Biochemist: The surface in question belongs to the N-terminal domain of an aminopeptidase P family protein from a Mesorhizobium species, and its most distinctive feature is an exposed loop tyrosine beside a histidine. A nanobody is docked there. Here are the two chains, each numbered sequentially from its first residue.
Target sequence: MNEPTNSGMDFPVEEYRTRLQRTQEEMAKHDLPVLLLHQPENIQYLTGLDSGAGFFSYHAVAVPSHGDPVLILRDVEIPAAHVTSWVRSHTSYA
Starting nanobody sequence: QVQLQESGGGLVQAGGSLRLSCAASGSTSGIVMYGWYRQAPGKQRELVAVIVGETIDYADSVKGRFTISRDNAKNTVYLQMDSLRPEDTAVYYCNAEVMGRGLNSYWGQGTQVTVSS

Predicted complex (target, then binder):
């Protein structure tokens, strides 16, 4: 299966996966079993998520010690998140 | 404004099983992540298991023996602990992360698990 072409992503998925791997390696050095990201620039760095619509909604990302990050956003924001972000795991809040 | 109440701890012989429960009450609709942590005497608190969305992660020391799960209808998260060892002896704490104006952490008071040889 071909990698998704950029429909709104700034970098190929491989770049984001490299960033994730480095982050998880750093987490291990500091005994961080899960990392919660709140700042838009850190979220975008790891996930590509563009928080342009986030002015009225809070976004967060959970980074587990292994595997893919989890987007934490409202259900209605998920289709827009998929335009810029490679991450497909999510949970939502009211 | 989330309260967490753990239950199910106790004394068990090595090789046995226990199931911990953590009932969440209050403003629970904002809970986005549950975790179980443990702290043995003289040791730092460590993550045991976490569930966020469909993603589950475990500490290496418990993989294959412990299972986290949840029942959203009851606002309850569980930790099934099988093949228990004396080194699993600890106070086990439930954690919830609640989204509001940012993420806020809530913790239960803990439940003691003691595994005798």
């Amino acid at each position: 299966m071909n990698e998704p072409t950029n429909s709104g992503m700034d970098f190929p998925v491989e770049e984001y996966r490299t960033r994730l791997q480095r982050t998880q390696e750093e987490m291990a050095k500091h005994d961080l079993p899960v990392l919660l990201l709140h700042q838009p620039e850190n979220i975008q760095y790891l996930t590509g998520l563009d928080s342009g619509a986030g002015f009225f909604s809070y976004h967060a990302v959970a980074v587990p010690s292994h595997g893919d990050p989890v987007l934490i956003l409202r259900d209605v924001e998920i289709p827009a998140a998929h335009v810029t972000s490679w991450v497909r795991s999510h949970t939502s809040y009211a | 404004q989330v309260q967490l109440q753990e239950s199910g701890g106790g004394l068990v012989q090595a090789g046995g099983s226990l199931r911990l429960s953590c009932a969440a009450s209050g403003s629970t609709s904002g809970i986005v992540m549950y975790g179980w942590y443990r702290q043995a005497p003289g040791k730092q608190r460590e993550l045991v298991a976490v569930i966020v969305g469909e993603t589950i992660d475990y500490a290496d020391s418990v993989k294959g023996r412990f299972t986290i799960s949840r029942d959203n209808a009851k606002n309850t998260v569980y930790l099934q602990m099988d093949s228990l060892r004396p080194e699993d002896t600890a106070v086990y704490y439930c954690n919830a992360e609640v989204m509001g104006r940012g993420l806020n952490s809530y913790w239960g008071q803990g439940t003691q698990v003691t595994v005798s040889s």
The tyrosine is target Y58. What surrounds it, and how does the nanobody meet it?

Structural biologist: Target Y58 and H59 lead into a strand carrying A60 and A62. Nearby strands add V34, L36, V70, I72 and Y93, so the center is greasy with an aromatic rim. In the starting model, binder M99 in CDR3 lies against target Y58, H59, A60 and Y93. Binder V32 and M33 in CDR1 and V52 in CDR2 cover the aliphatic strands, while binder D57 in CDR2 hydrogen-bonds to target S65. All of this, structures and rankings alike, is computed from modelled interfaces; nothing here has been measured.

Biochemist: Take T55S in CDR2 with M99L in CDR3. Is this variant predicted to bind the target more strongly?

Structural biologist: No, it is predicted to bind far more weakly, and the model no longer settles on one placement. Before the swaps, binder T55 touches target P64 and M99 covers the Y58 and Y93 patch. Both replacements are close in character to the originals, so the contacts don't explain so large a drop. The start remains the best design so far.

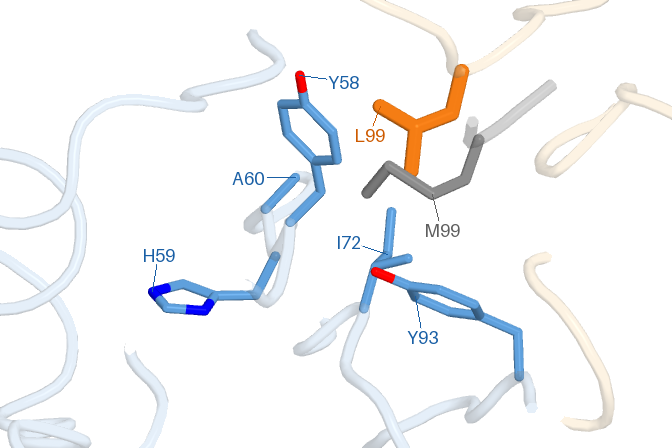
Binder M99L, with the old side chain in gray, the new one in orange and target Y58, H59, A60, I72 and Y93 in blue. These views use one predicted model apiece and draw its polar contacts as dashes; a bond that most other predictions lack is treated as absent in the text.

Biochemist: Does the V52Q, R101V variant enhance predicted binding? One swap is in CDR2, the other in CDR3.

Structural biologist: No, it reduces predicted binding severely, again with no dependable placement. Binder V52 sits against target A62 and V70, and R101 lies along target Y58. A likely reason is that Q52 brings a polar amide to an aliphatic patch, though R101V changes at the same time. The start is kept.

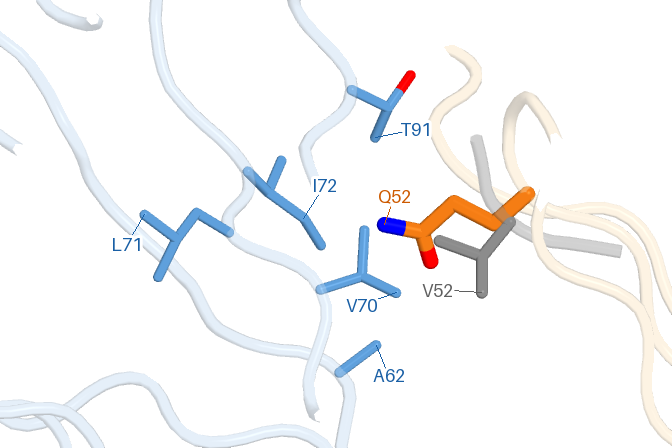
Binder V52Q laid onto the earlier design's pose, with target A62, V70, L71, I72 and T91.

Biochemist: Would V52S with G53N, neighbors in CDR2, be a predicted gain or a loss?

Structural biologist: A loss, and a large one; the modelled complex falls apart. Binder V52 again gives up its place against target A62 and V70, while G53 only grazes target H90 and T91. Serine is smaller and more polar than valine, so it probably fills the greasy patch poorly. N53 also adds bulk where there was none, and the two effects can't be separated. The start stands.

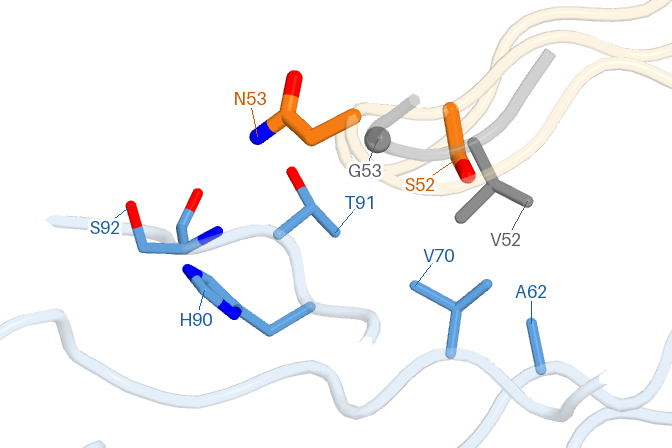
Binder V52S and G53N laid onto the earlier design's pose, with target A62, V70, H90, T91 and S92.

Biochemist: May I ask whether the G53A, M99F variant is predicted to bind less or more avidly than the best design so far?

Structural biologist: Far less avidly, with no reliable pose. Binder G53 skims target H90 and T91, and M99 covers the aromatic patch around target Y58. Glycine has no side chain, so even the methyl of A53 may crowd that spot. That is an inference, because the larger F99 arrives with it. The start is still the reference.

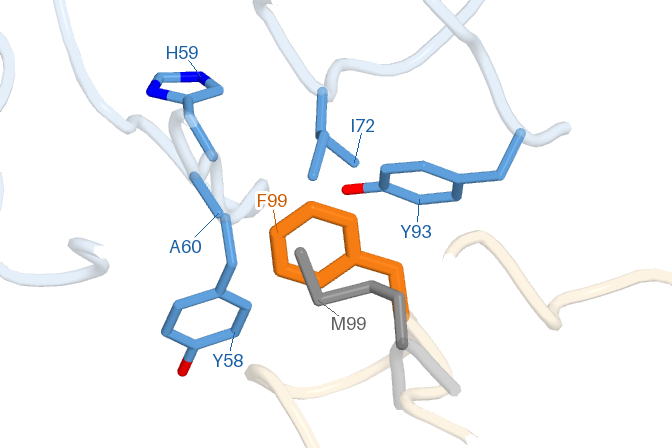
Binder M99F beside target Y58, H59, A60, I72 and Y93.

Biochemist: Next, V32E in CDR1 with G53D in CDR2. Is it predicted to bind more strongly?

Structural biologist: No, much more weakly, and the binder's position becomes uncertain. Binder V32 rests on target I72, a purely aliphatic partner. A charged E32 would probably pay a price for being held there, while D53 puts a side chain beside target H90 and T91. Neither swap can be blamed alone. Nothing is carried forward.

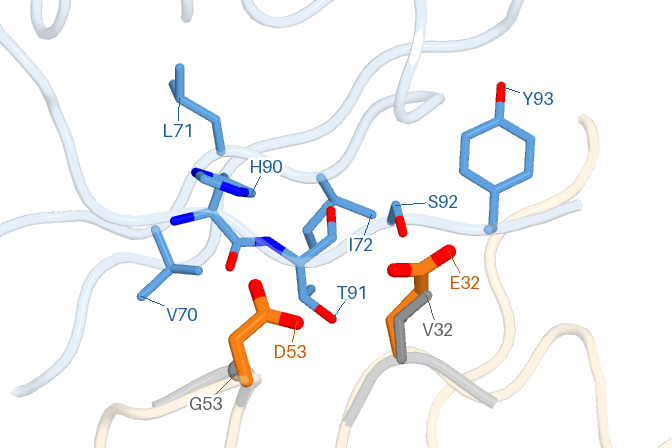
Binder V32E and G53D laid onto the earlier design's pose, with target V70, L71, I72, H90, T91, S92 and Y93.

Biochemist: Does S29M in CDR1 with D57H in CDR2 enhance predicted binding?

Structural biologist: No, it reduces it greatly, and no trustworthy arrangement emerges. Binder S29 is marginal, just reaching target A94. D57 does more: its side chain hydrogen-bonds to both the backbone and the side chain of target S65. H57 is bulkier and lacks the acid, which may disturb that pairing, but S29M is a second suspect. The start remains the best.

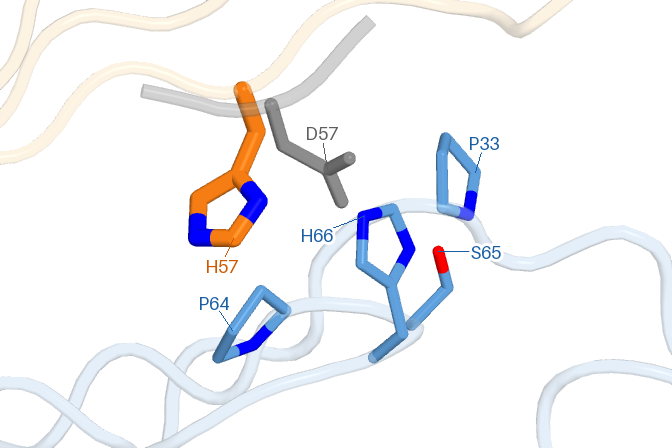
Binder D57H beside target P33, P64, S65 and H66.

Biochemist: G53A returns, now with L103H in CDR3. Would that be a predicted gain or a loss?

Structural biologist: A loss, again a large one without a settled pose. Binder L103 lies against target L36 and H38, and G53 is close to target H90 and T91. Added bulk at position 53 is a plausible contributor, as before. H103 also trades a greasy side chain for a polar ring, so the blame stays shared. The start is unchanged.

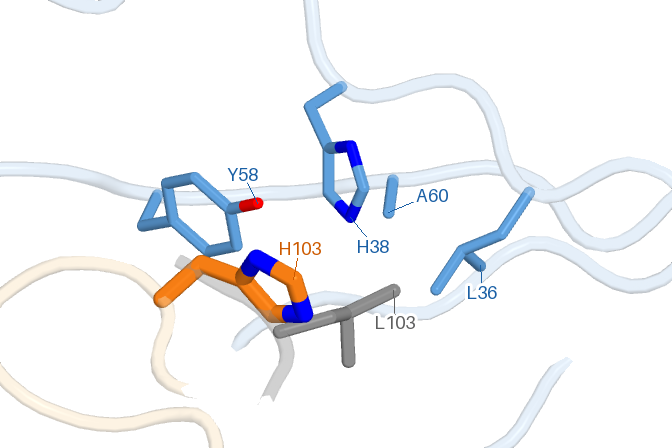
Binder L103H beside target L36, H38, Y58 and A60.

Biochemist: Now D57G in CDR2 and G100D in CDR3. Is this variant predicted to bind less or more avidly?

Structural biologist: More avidly, a clear improvement. Yet G57 gives up both hydrogen bonds to target S65 and merely brushes target P33, while the new D100 side chain makes no lasting contact. The contacts don't explain the gain, and the pair can't be split. They do show that the acid at 57 is dispensable in this pairing. Both swaps are carried forward, making this the best design so far.

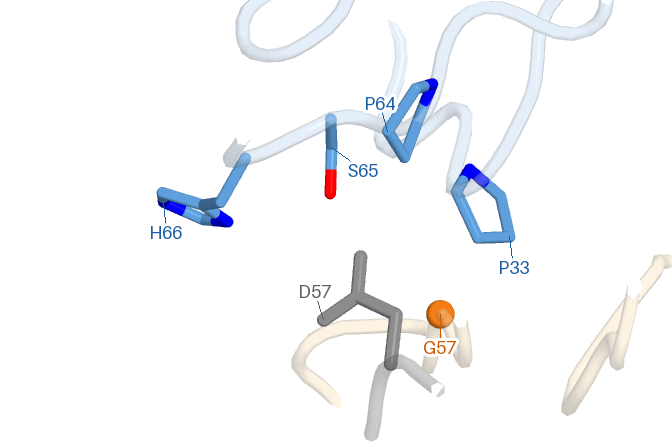
Binder D57G beside target P33, P64, S65 and H66.

Biochemist: On that background, consider V50I and G57E, both in CDR2. Is the variant predicted to bind more strongly?

Structural biologist: No, it appears comparable. I50 keeps the valine's contact with target V34. E57 reaches target P64 and hydrogen-bonds to the S65 side chain and to the backbone of S65 and H66. Meanwhile, binder T55 loses target V70. The new polar contacts may simply be offset by that loss and by the cost of burying a charge. Neither swap is kept.

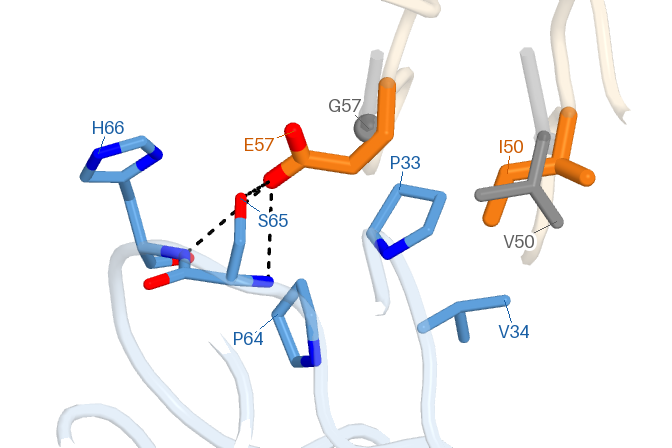
Binder G57E and V50I beside target P33, V34, P64, S65 and H66.

Biochemist: Does V50I with Y58H, the binder's own residue 58 in CDR2, enhance predicted binding?

Structural biologist: No, it reduces it, though the pose holds. I50 still meets target V34, and H58 stays at the fringe of target P33 just as the tyrosine did. The losses are elsewhere: binder V52 leaves target V70, and E97 leaves target L36. Less contact with those aliphatic residues may account for the drop. The best design so far is unchanged.

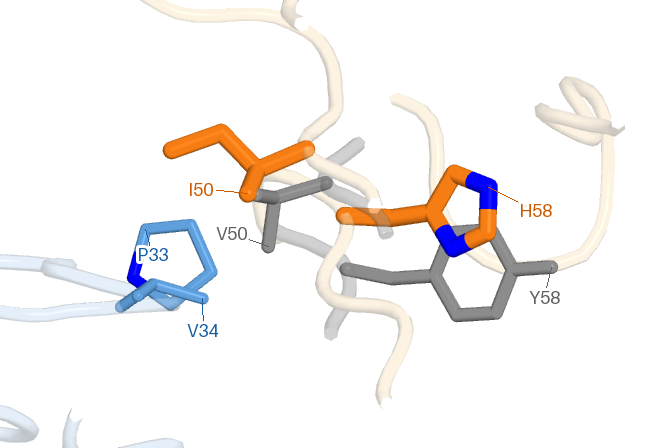
Binder V50I and Y58H beside target P33 and V34.

Biochemist: G53K and Y58N, both in CDR2: a predicted gain or a loss?

Structural biologist: A loss, and a heavy one, with the placement no longer defined. Binder G53 sits lightly by target T91, and binder Y58 just reaches target P33. Lysine is a long, charged side chain in a place that holds none, so crowding is again a reasonable guess. Y58N may add to it. Both are dropped.

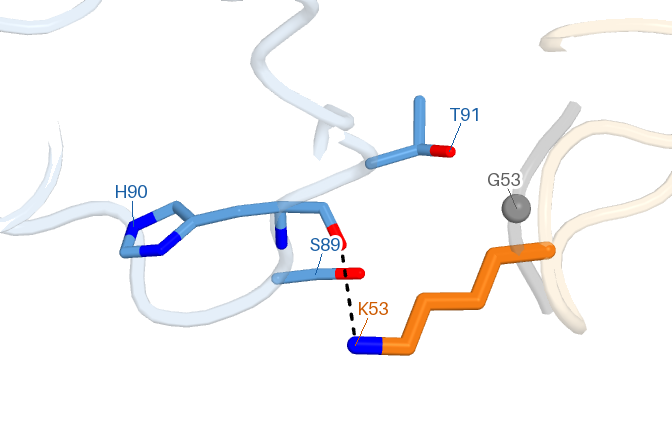
Binder G53K beside target S89, H90 and T91.

Biochemist: In CDR3, E97L comes with G102H. Is this predicted to bind less or more avidly than the best design so far?

Structural biologist: Less avidly. L97 still lies against target L36, as the glutamate did, and H102 remains at the margin of target Y58. The one recorded loss is binder L103 leaving target A60. That is a small change, and it doesn't fully explain the result. A greasier residue facing L36 is evidently no guarantee of a gain. The best design stays put.

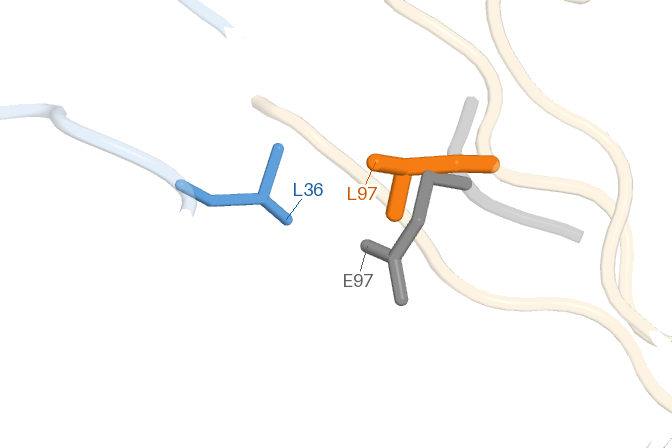
Binder E97L beside target L36.

Biochemist: Y58H again, this time with G102D in CDR3. Is it predicted to bind more strongly?

Structural biologist: No, more weakly. H58 stays near target P33 and D102 near target Y58, each as peripheral as the residue it replaces. The contacts therefore offer no explanation. Binder Y58H has now appeared in two weaker variants, but never alone. Neither swap is retained.

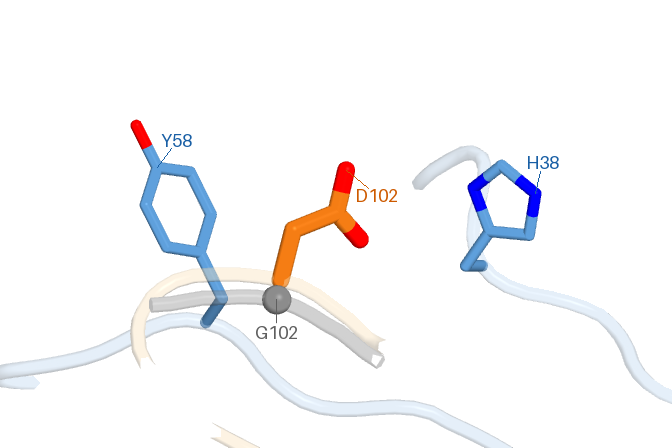
Binder G102D beside target H38 and Y58.

Biochemist: Does M33I in CDR1 with G53K in CDR2 enhance predicted binding?

Structural biologist: No, it reduces it drastically, and the model loses its footing. Binder M33 rests on target L36, and isoleucine is also greasy, only differently shaped. K53 brings the same bulk and charge near target T91 as before, so it is the likelier problem, though not a proven one. The best design so far still carries just G57 and D100.

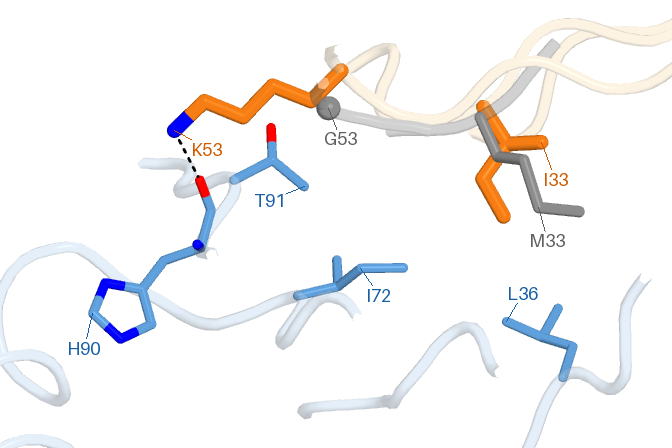
Binder G53K and M33I beside target L36, I72, H90 and T91.

Biochemist: G57S in CDR2 with M99L in CDR3: a predicted gain or a loss?

Structural biologist: A gain. The S57 side chain hydrogen-bonds to the backbone of target P33 and to the side chain of S65, and it also rests on P33. L99 keeps target Y58 and Y93, adds I72 and L73, and gives up H59. Around them, binder V32 gains target T91 and L103 gains Y58, while E97 loses L36, R101 loses Y58 and L103 loses A60. A small polar side chain at 57 plausibly helps, but the credit is shared. Both swaps are carried forward.

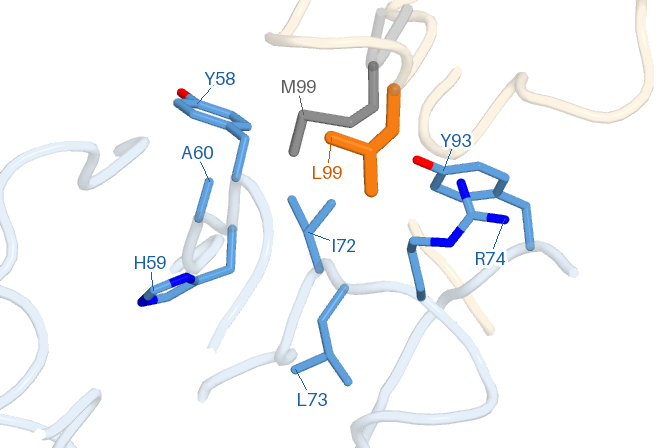
Binder M99L beside target Y58, H59, A60, I72, L73, R74 and Y93.

Biochemist: Now L99F and L103E, both in CDR3. Is the variant predicted to bind less or more avidly?

Structural biologist: More avidly, another clear step. F99 touches target Y58, H59, A60, I72 and Y93, giving up only L73. E103 hydrogen-bonds to target H38 and Y58 and still lies against Y58, where leucine offered only packing. Binder V32 gains Y93, while M33 loses L36. An aromatic ring among aromatic neighbors and an acid near polar groups both make chemical sense, though neither is tested alone. Both are kept.

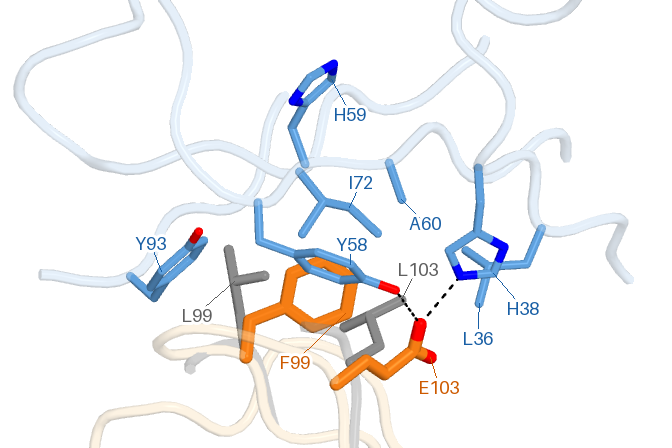
Binder L99F and L103E beside target L36, H38, Y58, H59, A60, I72 and Y93.

Biochemist: So which sequence is the overall best?

Structural biologist: This last one, with D57S, M99F, G100D and L103E relative to the start. It is predicted to be far better than the start, with moderate confidence in its interface.
Final nanobody sequence: QVQLQESGGGLVQAGGSLRLSCAASGSTSGIVMYGWYRQAPGKQRELVAVIVGETISYADSVKGRFTISRDNAKNTVYLQMDSLRPEDTAVYYCNAEVFDRGENSYWGQGTQVTVSS

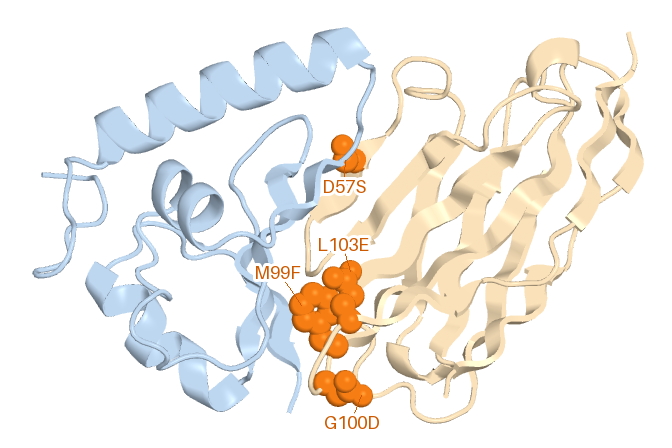
The whole final complex, with the target in pale blue, the binder in pale orange and the side chains that differ from the start as orange spheres.

Biochemist: What, then, does this target want from a binder?

Structural biologist: The predictions favor a large hydrophobic side chain at binder 99, over target Y58, I72 and Y93. Phenylalanine is in the final design, but both leucine and phenylalanine also appear in failed pairs, so the partner swap matters. At 103, an acid that can reach target H38 and Y58 looks suitable; histidine fails there, but alongside G53A. At 57, a small polar serine suits target P33 and S65, and glutamate gains contacts without a predicted benefit.

Keep binder V32 and V52 aliphatic against target I72, A62 and V70: the polar or charged swaps there all accompany collapse, though never alone. Leave G53 bare, since alanine, asparagine, aspartate and lysine all appear only in collapsed variants. Binder Y58 is also best left alone, with the same doubt about its partners. D100 is in the final design, where its backbone hydrogen-bonds to target Y93, but its separate worth is unknown. One blemish remains: binder D60 sits close to target D31, and two like charges there are unlikely to help.